Engineer: This site on Protein osa, or what may be one domain of it, is a helix that mixes greasy side chains with positively charged ones. A binder has to cover the first kind while accommodating the second.

The target is: MLMLLRRRCRAWLEIRRLDKELAQSSGLPLELPQIVPNAWNEVVWRLPVPNHPDAFMTASNAAQSDFIVYVNGLAFYRAWLALGVEDSQACPLKQDMPKDRKYPSSAAHFAVGIDSPVPLADVSPTMILGHFAVCFTDGMTRSMWLLAHEVAVFPVLSRDEASAVMLAEHVGVAAPIQVSKLREQCRKI

The starting minibinder, 67 residues long, is: LPELTPAEVRLVLDWLKSDPDIDDPDELRAALDEADGGVEVWLVDEPGRPFAITKAEAHAVLAEVRA

Co-folded model of the target and the binder:
């Protein structure tokens, strides 16, 4: 009981810090990550990472009917914290994300670079007692890596249009795009 | 569970402010002080507000502080 109360207080305080940070950055333009040529003829993004080599991610795990949502990293972190501390997918505080047991595996994968792009996280919107939150089908640890490195904008997968629209409205920086459409655009010379 | 006296509420809030893993205890103090005037840091019977303390949680804190 008391440890959960401590965790709820810390998560609440972090959400308050994020709300202030998001308000201070309101109206500043965020650039989408660039799609780059690659050996697999697939959608691959180059993501700038503060004080670190670029990260590379791919839609290779996506179905044609899936959607890409470009998320504001701070807003995404806030929405993950809103899931709550008792959830099986509870968000660690950002400073604790590198302590996650699986974090070194994601760090090793990102370190390969363009030769092995990291698949996108597969995320869903949810409502926790009337508050917008995000949860995962897959990709919690790669999301921890992105958040711990303060990547400003990154793509995520959403399973359907309604979910993608809701994600984009709450944490997005651009309109959703269907994977089939994005793949078609990337094949054009 | 019994209602908390104002002195007991203060003990619970002081315990929250004493968290050793908070990097900026002055920020927590300011947030809790602000909540006293208009944010939902509050004793409730049901969880699920942005931040709320149940009567059961508050009494558990009192037992810990008094032990």
């Amino acid at each position: 009981m008391l440890m959960l109360l401590r965790r709820r207080c810390r998560a609440w305080l972090e959400i308050r810090r994020l709300d202030k940070e998001l308000a201070q950055s309101s109206g500043l333009p965020l650039e989408l990550p660039q799609i780059v040529p690659n050996a697999w003829n697939e959608v691959v993004w180059r993501l700038p990472v503060p004080n670190h080599p670029d990260a590379f991610m791919t839609a290779s795990n996506a179905a044609q009917s899936d959607f890409i949502v470009y998320v504001n990293g701070l807003a995404f972190y806030r929405a993950w914290l809103a899931l709550g501390v008792e959830d099986s997918q509870a968000c660690p505080l950002k400073q604790d994300m590198p302590k996650d047991r699986k974090y070194p595996s994601s760090a090793a994968h990102f370190a390969v670079g363009i030769d092995s792009p990291v698949p996108l996280a597969d995320v869903s919107p949810t409502m926790i007692l009337g508050h917008f939150a995000v949860c995962f089908t897959d990709g919690m640890t790669r999301s921890m890596w992105l958040l711990a490195h303060e990547v400003a904008v990154f793509p995520v997968l959403s399973r359907d249009e309604a979910s993608a629209v809701m994600l984009a409205e709450h944490v997005g920086v651009a309109a959703p795009i269907q994977v089939s459409k994005l793949r078609e655009q990337c094949r054009k010379i | 569970l019994p209602e908390l006296t104002p002195a007991e509420v203060r003990l619970v809030l002081d315990w929250l402010k004493s968290d050793p893993d908070i990097d900026d205890p002055d920020e927590l103090r300011a947030a809790l002080d602000e909540a006293d005037g208009g944010v939902e840091v509050w004793l409730v019977d049901e969880p699920g507000r942005p931040f709320a303390i149940t009567k059961a949680e508050a009494h558990a804190v009192l037992a810990e502080v008094r032990a």

Analyst: The structures and binding changes here are all computed, not measured. Each variant is compared with the baseline, the best design so far.

Engineer: Binder swaps Phe51Ile and Ala60Val together: keep or toss?

Analyst: Toss; predicted binding is far worse. In the baseline, Phe51 on the binder's third strand nestles against target Leu5, Arg8, Cys9 and Trp12, while Ala60 on its second helix meets target Leu2. The variant cannot be placed on the target with confidence. Losing the broad aromatic ring is a plausible cause, but either swap could contribute.

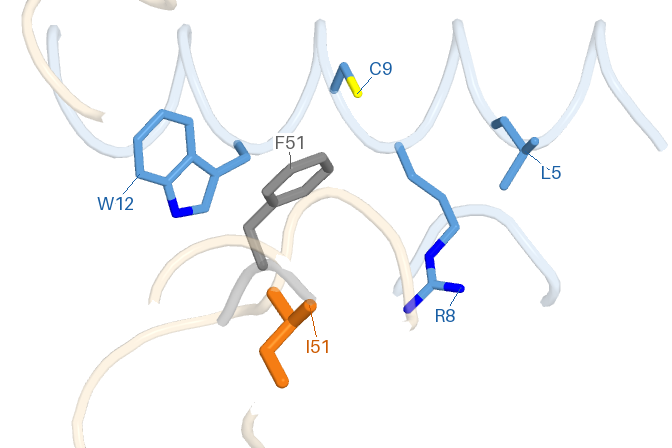
Phe51Ile, with the old side chain gray, the new one orange, and target Leu5, Arg8, Cys9 and Trp12 blue. The close-ups each come from a single predicted structure, whose polar contacts are dashed; the text follows the consensus of the predictions, so the two can differ.

Engineer: Is complex formation favoured or disfavoured by Glu34Arg with Phe51Leu?

Analyst: Strongly disfavoured, in the prediction. Binder loop residue Glu34 forms a salt bridge with target Arg16, and arginine puts a like charge there instead. Leu51 still reaches target Arg8, Cys9 and Trp12 but misses Leu5, and binder Ala31 leaves target Arg16. Repulsion and thinner packing may both matter.

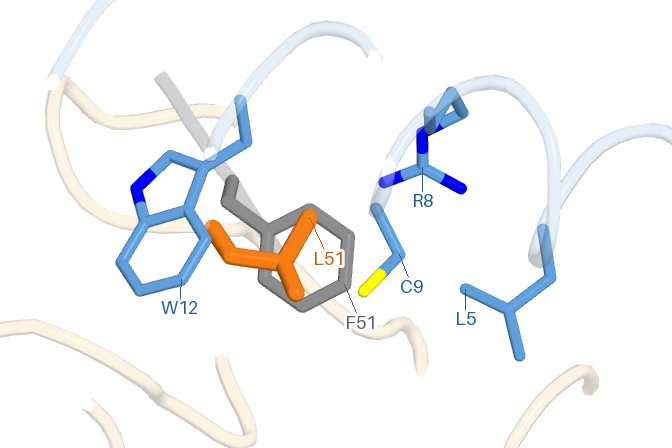
Phe51Leu beside target Leu5, Arg8, Cys9 and Trp12.

Engineer: Is the Asp19Lys variant a weaker or stronger partner?

Analyst: Much weaker, as modelled. This binder loop position still rests against target Arg6 but loses its salt bridge to Arg10. Binder Trp15 also gives up target Leu5 and a backbone hydrogen bond to Arg6, and binder Ile22 leaves target Leu13. New salt bridges, from binder Asp21 to target Arg6 and binder Glu27 to target Arg16 and Lys20, do not compensate. Lysine probably sits poorly between arginines.

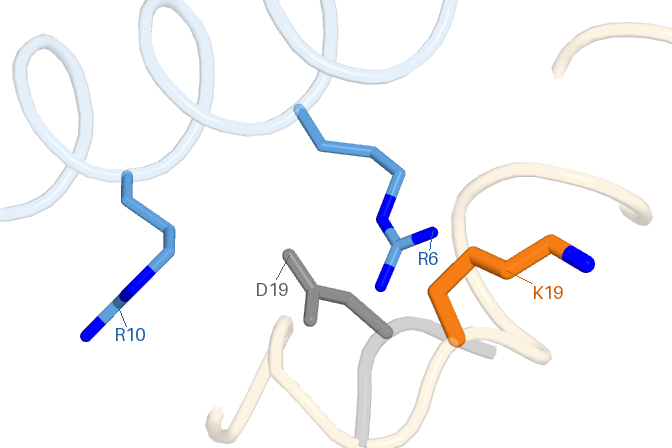
Asp19Lys beside target Arg6 and Arg10.

Engineer: Is binding preserved, improved or reduced following Phe51Val alone?

Analyst: Predicted binding is sharply reduced. Where phenylalanine spans target Leu5, Arg8, Cys9 and Trp12, valine yields no reliable arrangement of the complex. This isolates position 51, and suggests that a short, branched side chain cannot cover the patch, hydrophobic though it is.

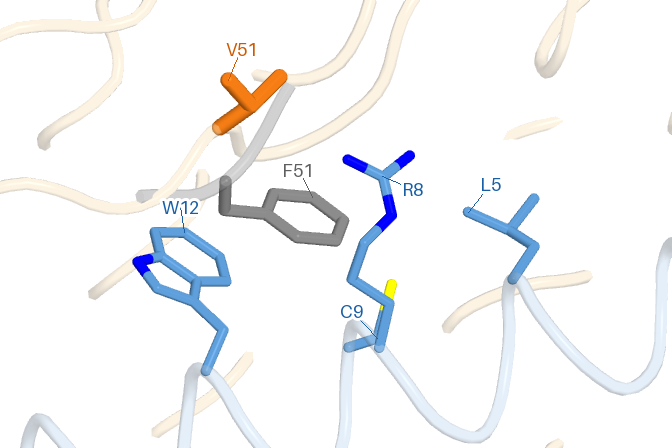
Phe51Val beside target Leu5, Arg8, Cys9 and Trp12.

Engineer: Is Ala52Gly good or bad news for binding?

Analyst: Neutral news; computed binding is about the same. This residue on the binder's third strand hydrogen-bonds to target Arg8 through its backbone, and glycine does too. The methyl group seems dispensable, but with no gain the baseline keeps alanine.

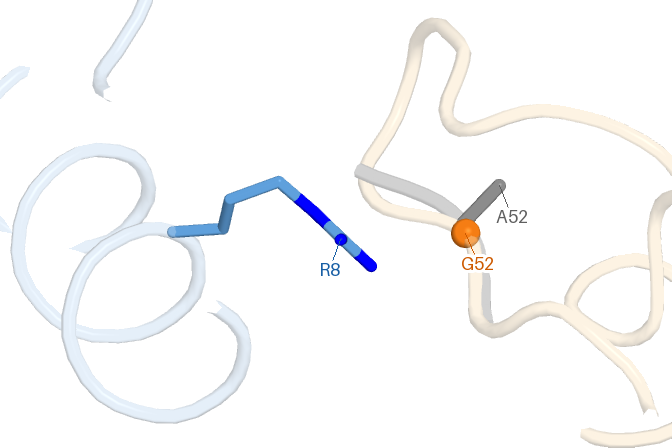
Ala52Gly beside target Arg8.

Engineer: What would you expect Phe51Val plus Ala56Leu to do to binding, if anything?

Analyst: I would expect them to weaken it. On the binder's second helix, Ala56 only grazes target Met1, whereas leucine settles against it. Val51, however, holds none of phenylalanine's contacts steadily. The setback is smaller than with Phe51Val alone, so Leu56 may offset part of the loss. The starting design remains the baseline.

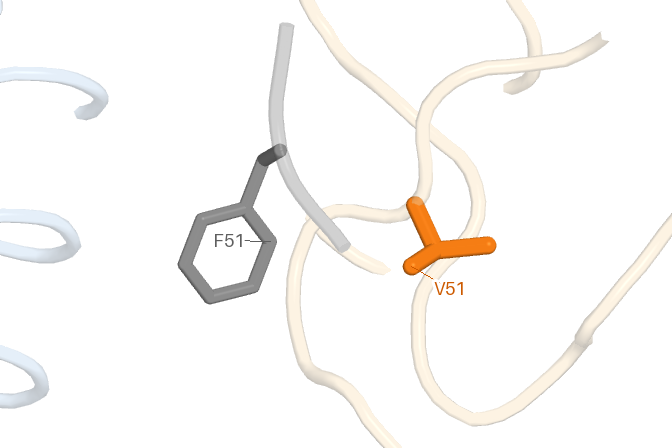
Phe51Val, with the old binder laid onto the new pose and no target residue near enough to draw.

Engineer: Asp21Glu: keep or toss, binding-wise?

Analyst: Either; predicted binding hardly moves, so the baseline stays. In the binder's loop, Asp21 both lies against target Arg10 and forms a salt bridge with it. The longer glutamate keeps the contact without the bridge, and binder Leu16 slips off target Leu5. That particular bridge appears to be expendable.

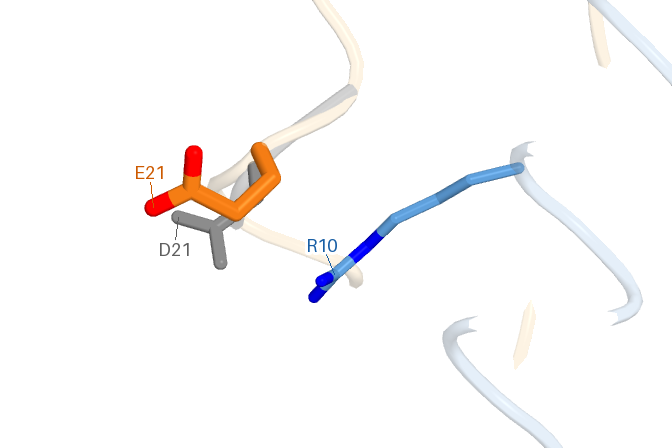
Asp21Glu beside target Arg10.

Engineer: Do Asp23Met and Glu27Pro favour or disfavour the complex?

Analyst: They disfavour it, as modelled. Both are binder loop positions at the fringe: Asp23 brushes target Gln95, and Glu27 brushes target Leu13 and Arg17. Met23 finds no lasting partner, and Pro27 just skims Leu13. Binder Asp19 even gains a salt bridge to target Arg6, and binder Leu28 reaches target Trp12, so the contacts do not explain the decline. Proline might strain the loop, but neither swap is isolated.

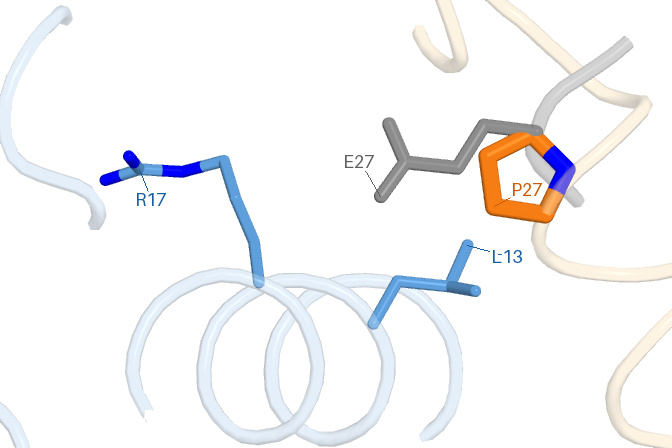
Glu27Pro beside target Leu13 and Arg17.

Engineer: Does Asp23Glu make a weaker or stronger partner?

Analyst: Apparently neither, going by the prediction. The binder's loop keeps its charge and loses only a faint touch on target Gln95, which probably contributes little. The baseline is still the starting design.

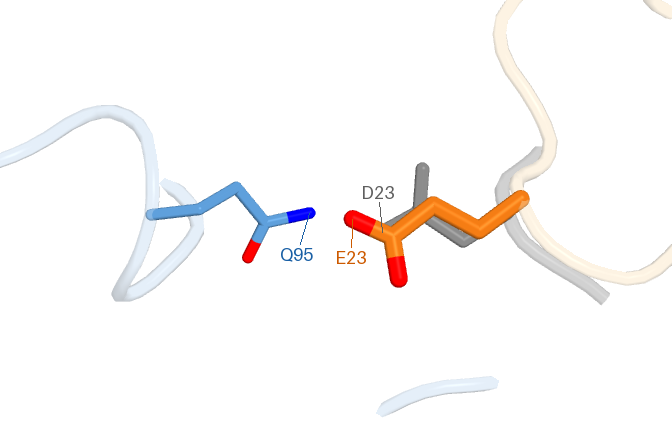
Asp23Glu beside target Gln95.

Engineer: Following Glu27Phe, is binding preserved, improved or reduced?

Analyst: Improved, in the prediction, and this becomes the baseline. Glu27 lies at the edge of target Leu13 and Arg17, yet Phe27 has no persistent target contact. Instead, the binder shifts. Its Leu43, on the second strand, now meets target Trp12 and Arg16, and its Leu28 moves from target Leu13 to Trp12. Binder Leu16 leaves target Leu5, and binder Ala31 leaves target Trp12. The benefit seems indirect, perhaps through better packing around that tryptophan.

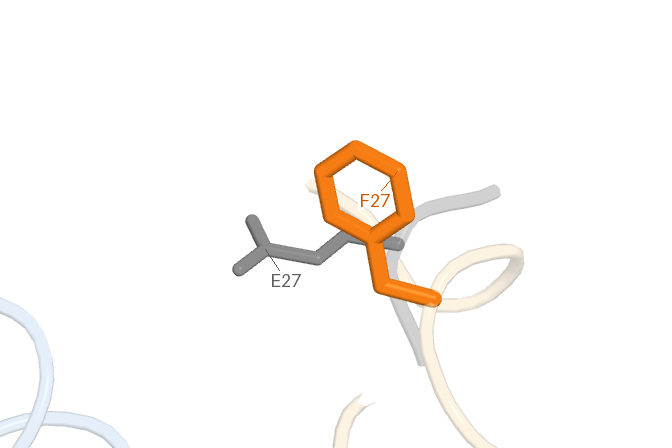
Glu27Phe, with the old binder laid onto the new pose and no target residue near enough to draw.

Engineer: On that baseline, are Leu28Ile and Ala52Leu good or bad news?

Analyst: Good news: computed binding rises, and both swaps join Phe27 in the baseline. On the binder's first strand, Leu28 touches target Trp12, while Ile28 has no steady hold on the target. Leu52 keeps alanine's backbone hydrogen bond to target Arg8. These contacts do not account for the gain, and neither swap can take the credit alone.

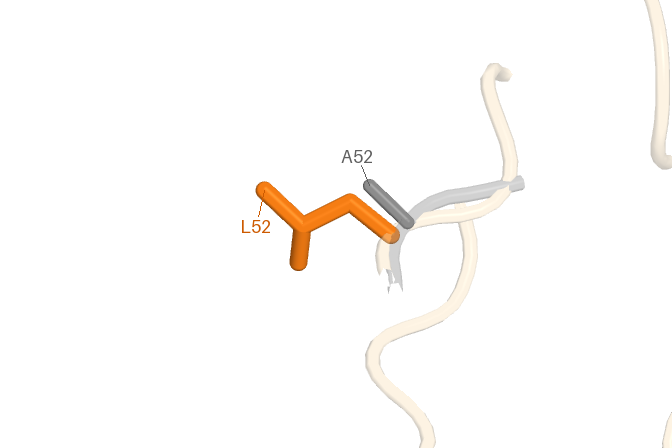
Ala52Leu, with no target residue near enough to draw.

Engineer: What would you expect from Glu57Asp with Glu64Arg?

Analyst: Next to no change in predicted strength, so neither is carried forward. Both sit on the binder's second helix. The shorter Asp57 keeps the salt bridge to target Arg8 but loses glutamate's packing against Met1 and Leu5. Arg64 leans on target Leu2 as Glu64 does, suggesting that this contact uses the side chain's carbon stretch more than its charge.

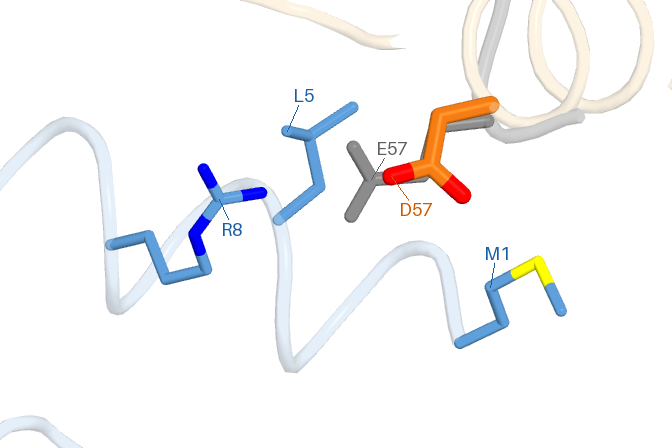
Glu57Asp beside target Met1, Leu5 and Arg8.

Engineer: Asp21Glu on the current baseline: keep or toss?

Analyst: Either; modelled binding is essentially unaffected, and Asp21 stays. This time glutamate retains both the packing and the salt bridge with target Arg10. The swap is neutral with or without that bridge, so the position seems to accept either acid.

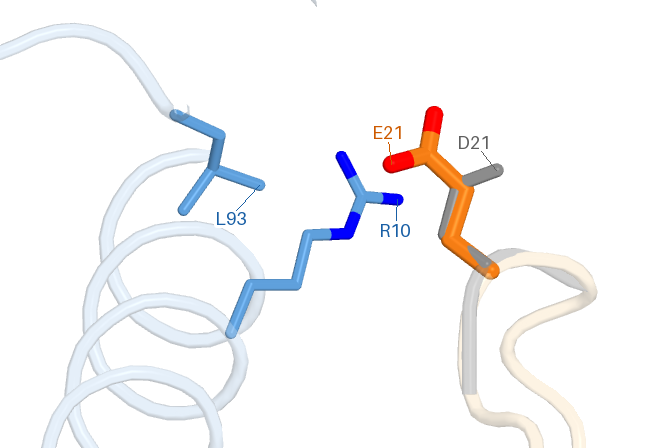
Asp21Glu beside target Arg10 and Leu93.

Engineer: Is complex formation favoured or disfavoured by Glu46Trp with Val61Arg?

Analyst: Heavily disfavoured, as predicted. In the baseline, binder loop residue Glu46 forms a salt bridge with target Arg16 and lies against Lys20, while Val61 on the binder's second helix covers target Leu2. The variant has no trustworthy placement. One swap removes an acid facing positive charges, and the other puts a charge against a greasy surface; either or both could be responsible.

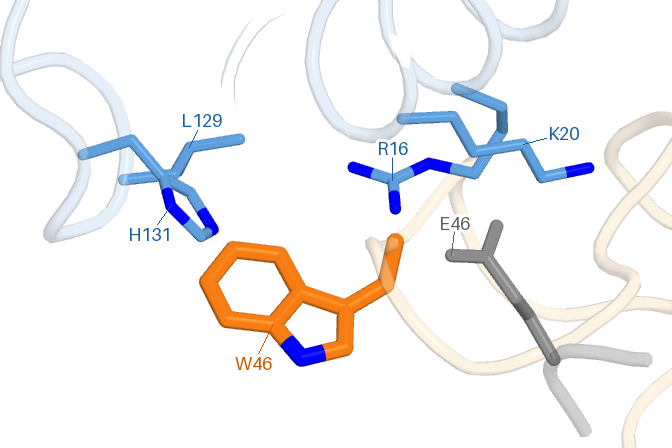
Glu46Trp, with the variant laid onto the earlier design's pose, beside target Arg16, Lys20, Leu129 and His131.

Engineer: Is a binder carrying Arg10Lys and Trp42Tyr a weaker or stronger partner?

Analyst: Weaker, it appears from the prediction, so the baseline stands. The binder's own position 10, on its first helix, has no stable target contact with either side chain. Position 42, on its second strand, only grazes target Trp12 before and after. Elsewhere, binder Glu46 loses its packing against target Lys20, and binder Arg49 leaves target Arg16, ending both a contact and a like-charge encounter. The loop may be rearranging, but the cause is unclear.

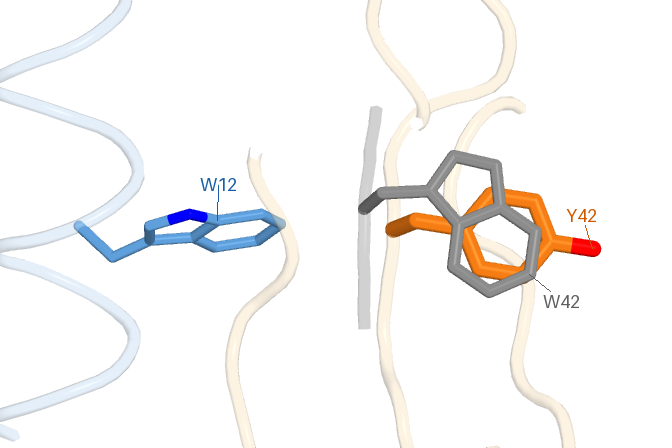
Trp42Tyr beside target Trp12.

Engineer: Which design comes out best overall?

Analyst: The one carrying Glu27Phe, Leu28Ile and Ala52Leu. It is predicted to bind far better than the start, with a confidently modelled interface.

Its sequence is: LPELTPAEVRLVLDWLKSDPDIDDPDFIRAALDEADGGVEVWLVDEPGRPFLITKAEAHAVLAEVRA

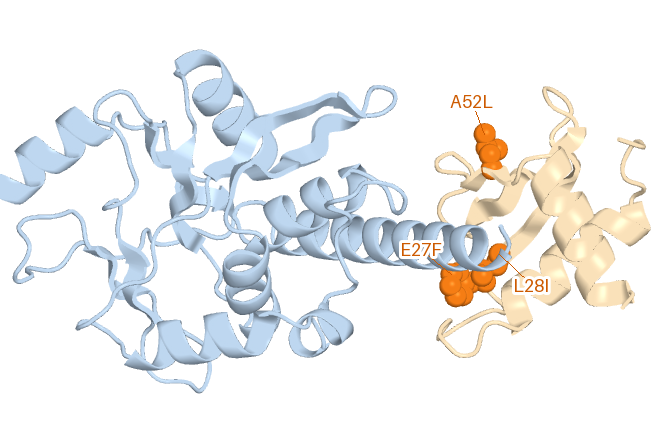
The whole final complex, with the target pale blue, the binder pale orange, and the side chains changed by Glu27Phe, Leu28Ile and Ala52Leu as orange spheres.

Engineer: What does this target want from a binder?

Analyst: The predictions favour hydrophobic cover along the target helix. Binder Phe51 spans target Leu5, Arg8, Cys9 and Trp12, and binder Trp15 covers target Leu2, Leu5 and Arg6. Binder Val41 and Leu43 meet target Trp12, while binder Leu16, Ile22, Ile53 and Val61 meet target Cys9, Leu13, Leu5 and Leu2, respectively.

They also favour acids facing the positive charges: binder Asp19 for target Arg6 and Arg10, binder Glu46 for target Arg16, and binder Asp45 for target Lys20. Either acid seems to serve at binder positions 21 and 57, facing target Arg10 and Arg8. Position 52 bonds through its backbone and tolerates different sizes. Phe27, and Ile28 paired with Leu52, are favoured without new direct contacts of their own.

The predictions argue against shrinking Phe51 or making position 19 positive. Less certainly, since the evidence comes from paired swaps, they discourage removing the acids near target Arg16 or replacing binder Val61 with a charged residue.